The target is an anti-sigma factor antagonist from Heliobacteriaceae, or possibly one domain of it: MGRVLELQTRELGSSKVVDIKGEIDGVGLDRFKAGLAEAGDAEGQSVILNFTDVMFISSSGLGALVAFYKQLRAQNRKLIVYGLRDVIRQVFEIVRLNKVMILVDTEEEALKLLEAEE

The starting binder is a nanobody of 121 residues: DVQLQESGGGSVQAGGSLTLSCTASGLTVENTVMGWYRQAPGKERELIATILSSGYANYKDSVQGRFIITRDNTGDNTKSTVTLQMNRLKPEDTAVYYCNTLDLKRVKKTWGQGTRVTVSS

This is the structural model for those sequences.
Amino acid sequence: MGRVLELQTRELGSSKVVDIKGEIDGVGLDRFKAGLAEAGDAEGQSVILNFTDVMFISSSGLGALVAFYKQLRAQNRKLIVYGLRDVIRQVFEIVRLNKVMILVDTEEEALKLLEAEE
Amino acid sequence: DVQLQESGGGSVQAGGSLTLSCTASGLTVENTVMGWYRQAPGKERELIATILSSGYANYKDSVQGRFIITRDNTGDNTKSTVTLQMNRLKPEDTAVYYCNTLDLKRVKKTWGQGTRVTVSS
Repeated sequence: MGRVLELQTRELGSSKVVDIKGEIDGVGLDRFKAGLAEAGDAEGQSVILNFTDVMFISSSGLGALVAFYKQLRAQNRKLIVYGLRDVIRQVFEIVRLNKVMILVDTEEEALKLLEAEE
Repeated sequence: DVQLQESGGGSVQAGGSLTLSCTASGLTVENTVMGWYRQAPGKERELIATILSSGYANYKDSVQGRFIITRDNTGDNTKSTVTLQMNRLKPEDTAVYYCNTLDLKRVKKTWGQGTRVTVSS
């Protein structure tokens, strides 16, 4: 209940990381979109989303995530999501986002994938 | 409670088209993924299409390009109607088709009663 969605953007190597905490629901949707937009501003940087503290994502939140993925892909930038809790990972699988997005377990894995591309 | 009402099944010759419809009420639309599954005789039920509240759709490869799922939501966030336009039907598409809702917050699926589609050669 009083779970305000929190997003903080930080630099990691040549990439941005967005740390996300809480629920990506109807109340949090605008804040989620704003945080993604902030991370997307730096043209050329790939983006890592830290989902370790994300407890829920709505159908509308998934839609916003897909739109962001398509934006970055159009700019030849990668989107990596890490730390999905089991129930959220199952949702990604049902809607087949695991077939579209790069999903890893840890920040270290995300960074290694981006370094290997370079 | 979620209530589902399906319609549109029937028999058609190969190459024909059918449209299935599913109206779901009692939803929280923004939390709900909708989709269609089918079950052919002797086979397991398989997911063939999903659609998010945003309208973003995904398809199983075997129906990609032939089937089109669309979703219309009411403005009060409680009701959605999903259609499945099935084109260039093949005998292999013969199955019972089930509308499905998944409430992501409750982690709860609701199933329609099933609609029979028969495609004769």

The site on the target combines helical residues, including Ser59, Ser60, Leu62, Val66, Lys70, Val91, Ile94 and Val95, with loop residues such as Glu23, Asp25, Phe56, Ser58 and Arg96. The nanobody meets it with all three binding loops, CDR1 to CDR3. Numbering runs sequentially along each chain and follows no antibody scheme.

All structures and outcomes here are computed, with each effect read from a predicted interface score and none confirmed by experiment. Each candidate is built from, and compared with, the best so far, called the working design.

Q: What does the binder's Asn31 to Ser, in CDR1, do?

A: The candidate is far inferior by the score and is dropped. Both side chains only graze the target's Phe56, Ser58 and Ser59, so the contacts do not explain the loss.

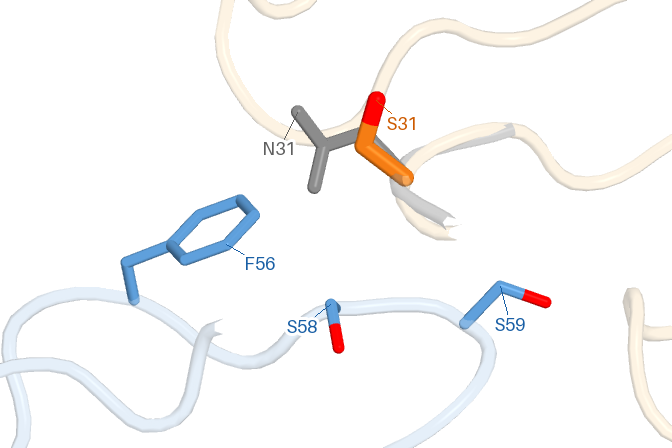
Asn31 to Ser beside the target's Phe56, Ser58 and Ser59, with the old side chain gray, the new one orange and target residues blue. In every panel, a dashed line is a polar contact in that particular model; only those that persist from model to model count as bonds in the text.

Q: How does Thr50 to Met, in CDR2, fare?

A: It is inferior by the score, so Thr stays. Thr lies at the fringe of the target's Ile94 and Val95, whereas Met rests against Val95. Added hydrophobic contact brings no gain, perhaps because the longer chain is awkward to accommodate.

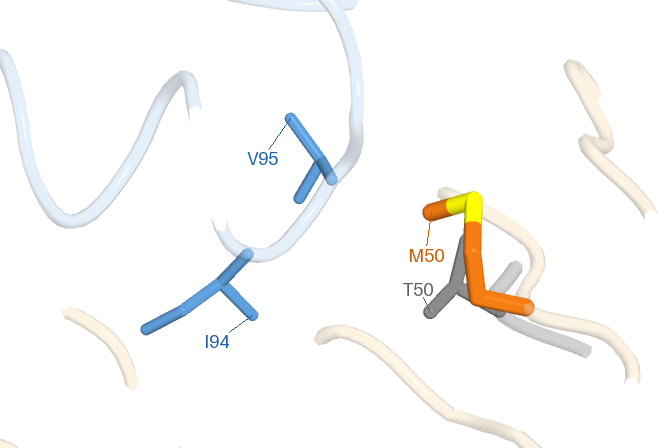
Thr50 to Met with the target's Ile94 and Val95.

Q: What follows from Leu104 to Phe, in CDR3?

A: By the score, the result is far inferior. Leu nestles against the target's Phe56, Ser58, Ser59 and Val91, but with Phe the binder cannot be placed reliably. The rigid ring may be too bulky for this spot.

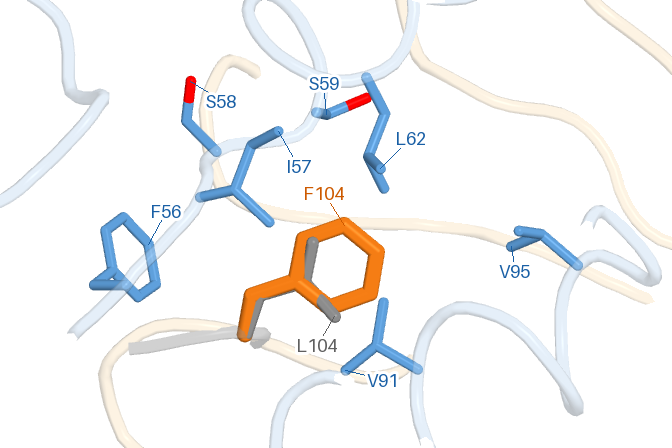
Leu104 to Phe among the target's Phe56, Ser58, Ser59 and Val91.

Q: And Leu104 to Glu?

A: This is also far inferior by the score, and Leu remains. The predicted arrangement is again uncertain, so no new contacts can be trusted. Burying a charge on this largely nonpolar patch would probably be costly.

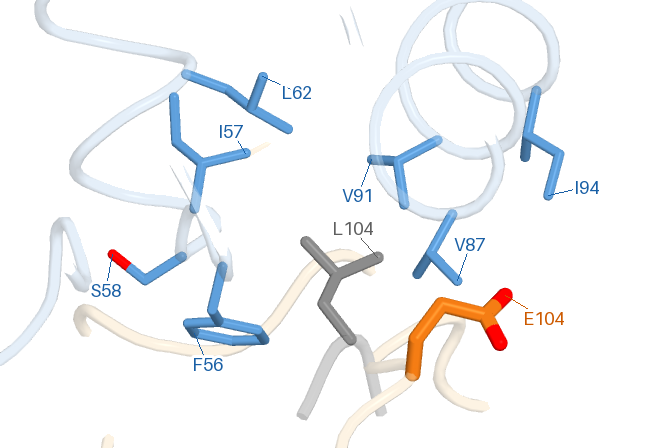
Leu104 to Glu near the target's Phe56, Leu62 and Val91.

Q: What is the effect of Lys105 to Arg, in CDR3?

A: The candidate is superior by the score and becomes the working design. Lys forms a salt bridge with the target's Glu23 and leans on its Phe56. Arg keeps both contacts and also pairs with Asp25, plausibly because its broad guanidinium group can span neighboring acids.

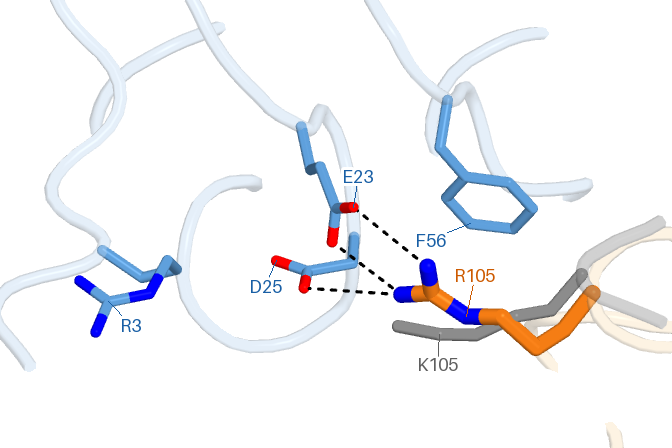
Lys105 to Arg with the target's Glu23, Asp25 and Phe56.

Q: How does Ser54 to Leu, in CDR2, compare?

A: It comes out inferior by the score and is set aside. Ser just brushes the target's Gly63, while Leu presses on its Ser60. The backbone hydrogen bond from the binder's Glu30 to that serine disappears, suggesting that the added bulk disturbs a close polar fit.

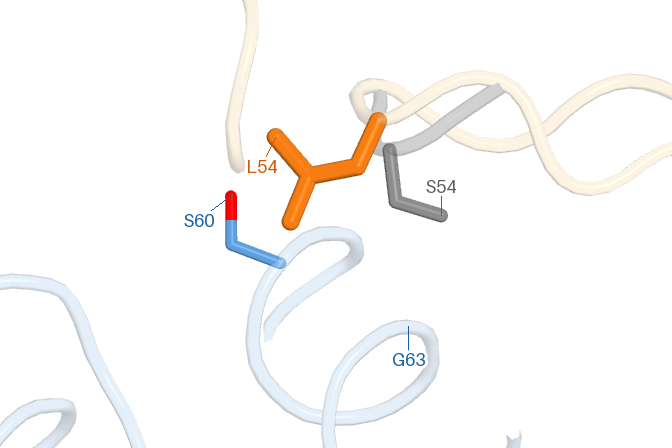
Ser54 to Leu beside the target's Ser60 and Gly63.

Q: What happens with Glu30 to Ser, in CDR1?

A: The two are about level by the score, and Glu stays. Either residue makes backbone-to-backbone hydrogen bonds with the target's Ser59 and Ser60, which likely explains why the side chain matters little.

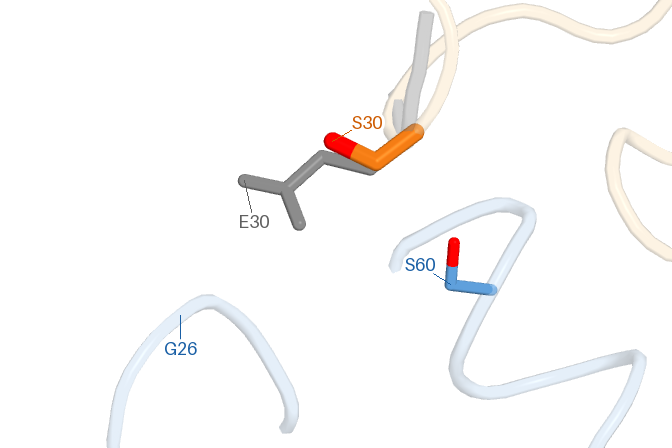
Glu30 to Ser near the target's Gly26 and Ser60.

Q: Where does Val33 to Phe, in CDR1, lead?

A: To a candidate far inferior by the score, which is discarded. Val contacts the target's Val95, and Phe reaches Ile94 as well. The binder's Asn31 gains contact with the target's Phe56, but its Thr32 loses a backbone hydrogen bond to the target's Ser59. The large ring may push the loop out of position.

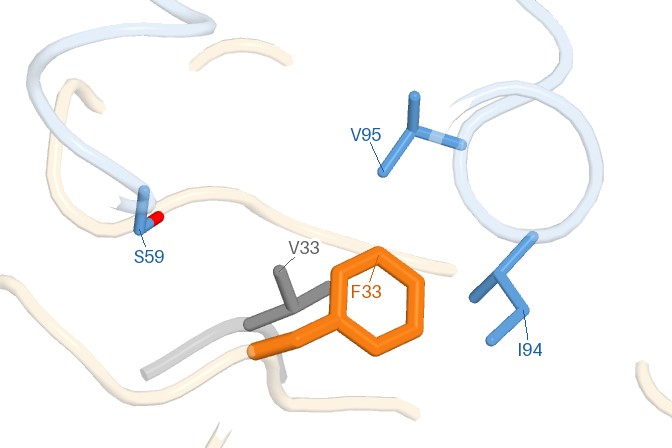
Val33 to Phe with the target's Ser59, Ile94 and Val95.

Q: What about Leu52 to Asn, in CDR2?

A: The score rates it far inferior, so Leu is retained. Leu sits against the target's Leu62 and Val95, while the Asn candidate has no dependable predicted position. A polar amide is probably a poor partner for these hydrophobic side chains.

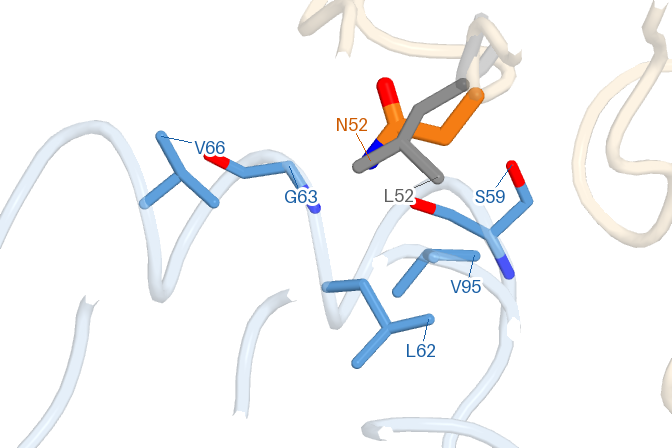
Leu52 to Asn, laid onto the earlier design's pose, near the target's Leu62 and Val95.

Q: How does Tyr56 to Met, in CDR2, turn out?

A: It is far inferior by the score and goes no further. Tyr lies against the target's Val66 and Lys70, but Met keeps only Val66. The binder's Leu47 gains contact with the target's Arg96, yet its Glu30 and Thr32 lose hydrogen bonds to the target's Ser60 and Ser59, and its Leu52 leaves Val95. The flat ring may help seat the whole binder.

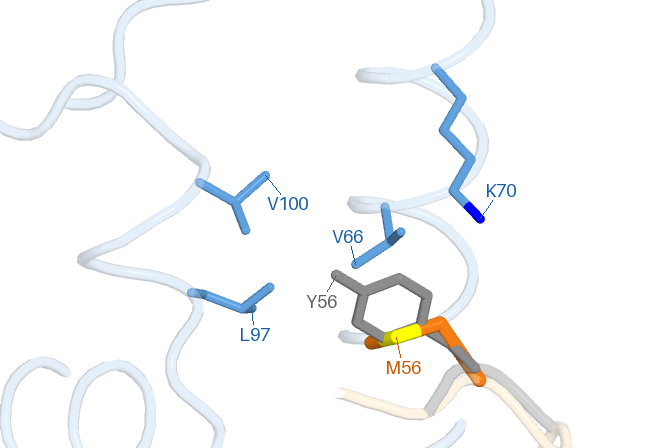
Tyr56 to Met beside the target's Val66 and Lys70.

Q: What comes of Leu104 to Thr?

A: By the score it is roughly equivalent, and the working design keeps Leu. Of Leu's target partners, Thr holds only Val91, and the binder's Leu52 parts from Val95. New contacts may compensate: the binder's Leu47, Val107 and Lys109 meet the target's Arg96, Val91 and Ile94, respectively. A compact, uncharged residue seems tolerable here.

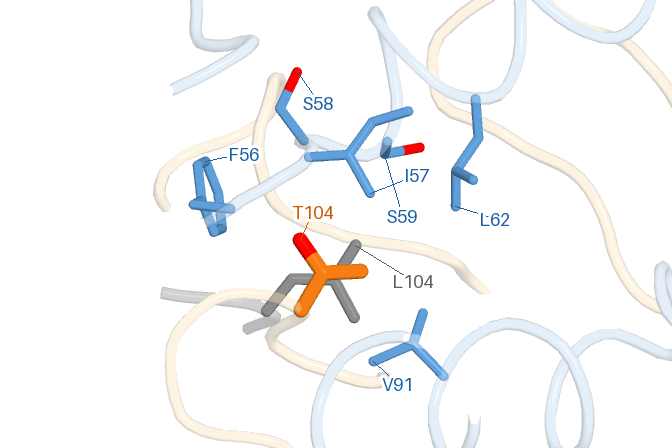
Leu104 to Thr among the target's Phe56, Ser58, Ser59 and Val91.

Q: What do Ser53 to Asp, Tyr56 to Phe and Asn58 to Ser, all in CDR2, do together?

A: The combination is superior by the score, and all three are carried forward. Asp53 preserves the hydrogen bonds that Ser made to the target's Ser59 and Ser60 and fits more snugly against both. The binder's Phe56 keeps the target's Val66 and trades Lys70 for Leu97, a natural neighbor for a ring without a hydroxyl.

The binder's Ser58 stays against the target's Arg96 but, in place of Asn's hydrogen bond to that residue, bonds to the backbone of Val95. The binder's Thr32 loses its backbone bond to the target's Ser59. Because the substitutions arrive together, none can be credited alone.

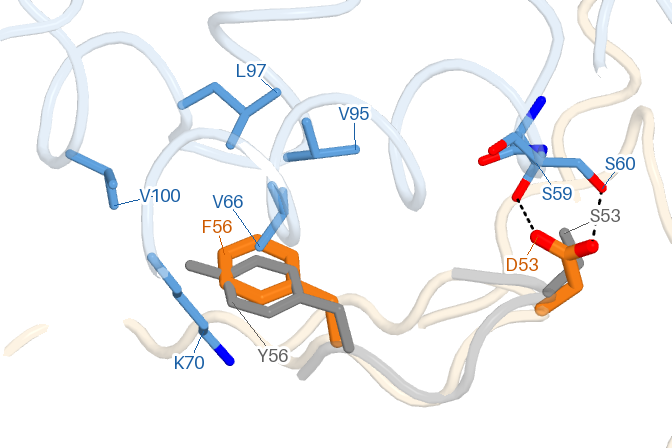
Ser53 to Asp and Tyr56 to Phe with the target's Ser59, Ser60, Val66, Lys70 and Leu97.

Q: How does Leu52 to Met perform?

A: Far inferior by the score, it is not kept. Met retains the target's Leu62 but loses Val95. Hydrogen bonds also vanish from the binder's Glu30, Ser58 and Tyr59 to the target's Ser60, Val95 and Arg96, respectively. Taken with the Asn result, this suggests that Leu's branched shape matters as well as its hydrophobicity.

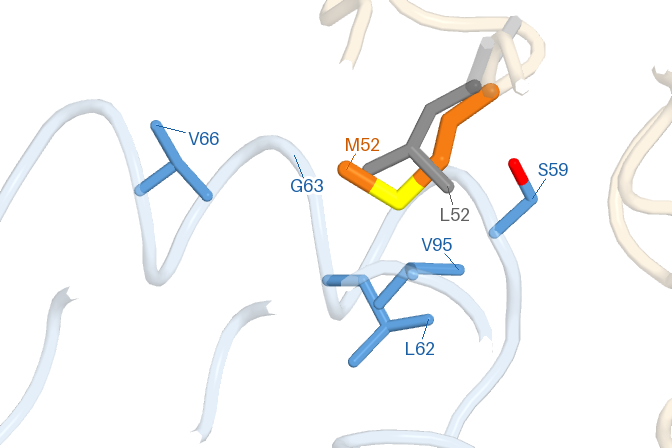
Leu52 to Met near the target's Leu62 and Val95.

Q: What is the result of the binder's Phe56 to Ile?

A: The candidate is far inferior by the score, so Phe stays. Ile still meets the target's Val66 but exchanges Leu97 for Gly63, and the binder's Glu30 loses its backbone bond to the target's Ser60. As with Met, a nonaromatic side chain seems unable to stand in for the ring.

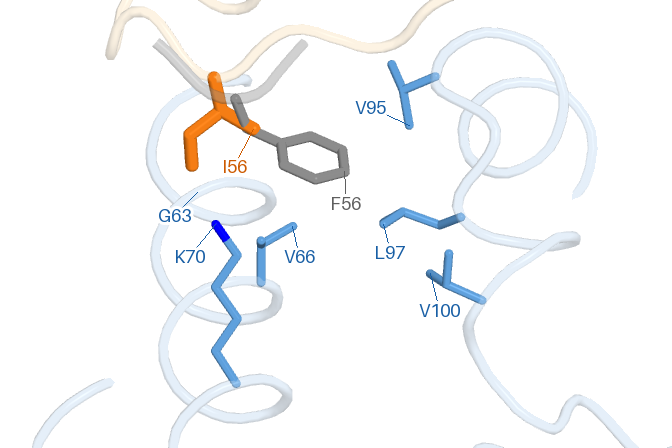
The binder's Phe56 to Ile with the target's Gly63, Val66 and Leu97.

Q: And the binder's Ser58 to Gly?

A: It is about even by the score, and Ser remains. Gly gives up the hydrogen bond to the target's Val95 and only skims that residue and Arg96. The binder's Arg105 also comes near the target's like-charged Arg3. The serine's contacts appear dispensable.

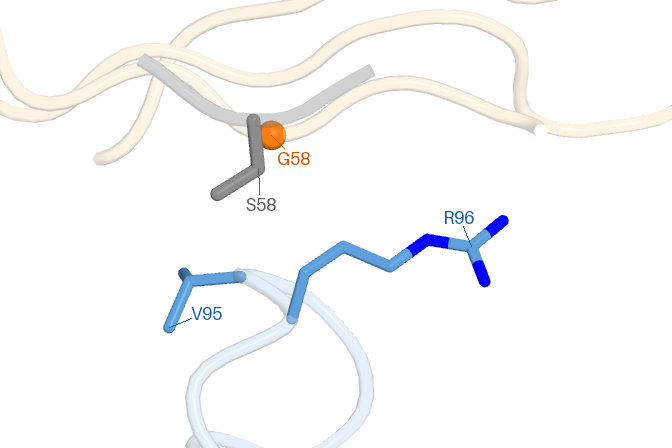
The binder's Ser58 to Gly beside the target's Val95 and Arg96.

Q: What does Asp53 to Gly do?

A: By the score it is far inferior, and Asp is kept. Gly retains the backbone bond to the target's Ser59 but loses Asp's other bonds and close fit with Ser59 and Ser60. The binder's Glu30 swaps its backbone-to-backbone bond with Ser60 for a different hydrogen bond. Since both Ser and Asp engage these serines, a small polar side chain looks important.

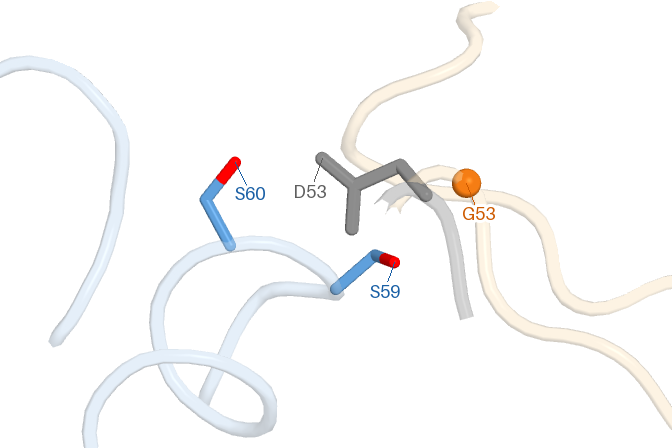
Asp53 to Gly with the target's Ser59 and Ser60.

Q: How does Val33 to Ile fare?

A: It proves superior by the score and enters the working design. Ile contacts the target's Val95 just as Val does, while the binder's Leu52 loses touch with that residue. The contacts do not explain the gain, though one extra carbon may fill space that Phe overcrowds.

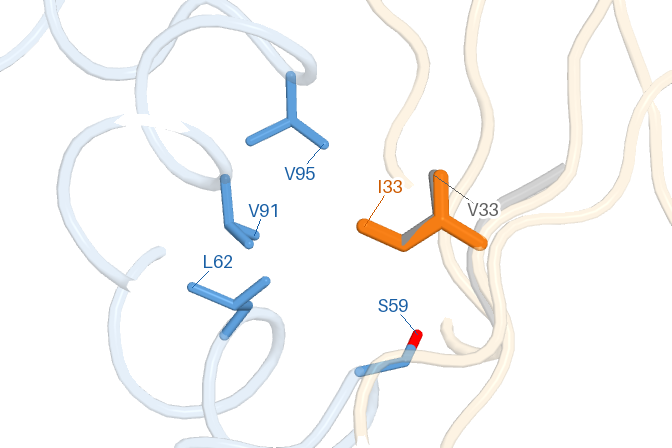
Val33 to Ile near the target's Leu62, Val91 and Val95.

Q: What happens with Leu104 to Met?

A: The outcome is far inferior by the score, so Leu stays. Met keeps the target's Phe56, Ser58 and Ser59 but trades Val91 for Leu62. At the target's Ser60, the binder's Glu30 loses its backbone bond and its Asp53 loses close contact. Met, Phe and Glu all extend farther than Leu or Thr, suggesting limited room.

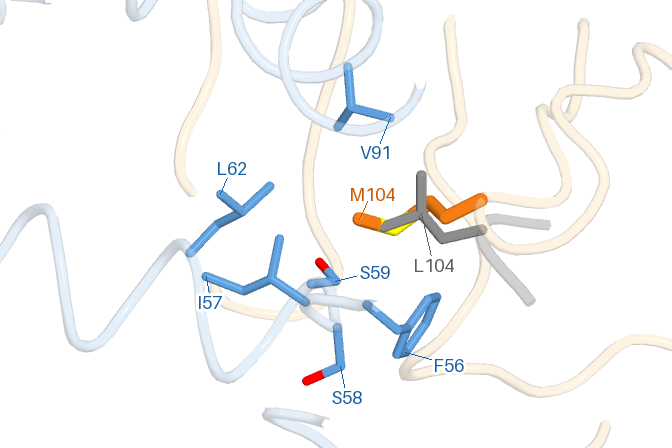
Leu104 to Met among the target's Phe56, Ser59, Leu62 and Val91.

The overall best design carries Val33 to Ile, Ser53 to Asp, Tyr56 to Phe, Asn58 to Ser and Lys105 to Arg. It is far superior to the start by the score, and its interface is predicted with confidence.

Its sequence is: DVQLQESGGGSVQAGGSLTLSCTASGLTVENTIMGWYRQAPGKERELIATILDSGFASYKDSVQGRFIITRDNTGDNTKSTVTLQMNRLKPEDTAVYYCNTLDLRRVKKTWGQGTRVTVSS

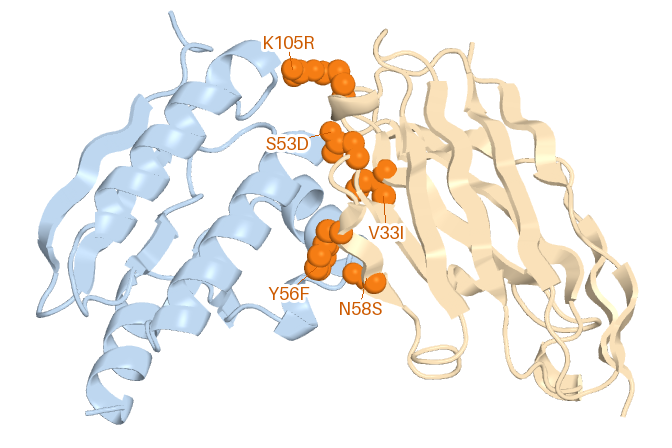
The final complex, with the target pale blue, the binder pale orange and side chains that differ from the start as orange spheres.

Against this target, the predictions favor closely fitted hydrophobic side chains: Ile at binder position 33 against the target's Val95, Leu at 52 against Leu62, and an aromatic ring at 56 against Val66 and Leu97. Position 104, beside the target's Phe56 and Val91, suits a compact, uncharged residue such as Leu or Thr.

Among polar contacts, they favor Arg at binder position 105 for the target's Glu23 and Asp25, and a small hydrogen-bonding side chain such as Asp at 53 for its Ser59 and Ser60. The backbone at binder position 30 also holds these serines, and several inferior candidates lose its bond to Ser60. In the final model, the binder's Tyr59 backbone and framework Asp61 engage the target's Arg96, though neither is varied.

Binder positions 30 and 58 tolerate the smaller side chains tried. The predictions argue against Ser at 31, added bulk at 50 or 54, Phe at 33, Asn or Met at 52, loss of the ring at 56, Gly at 53, and long or charged residues at 104.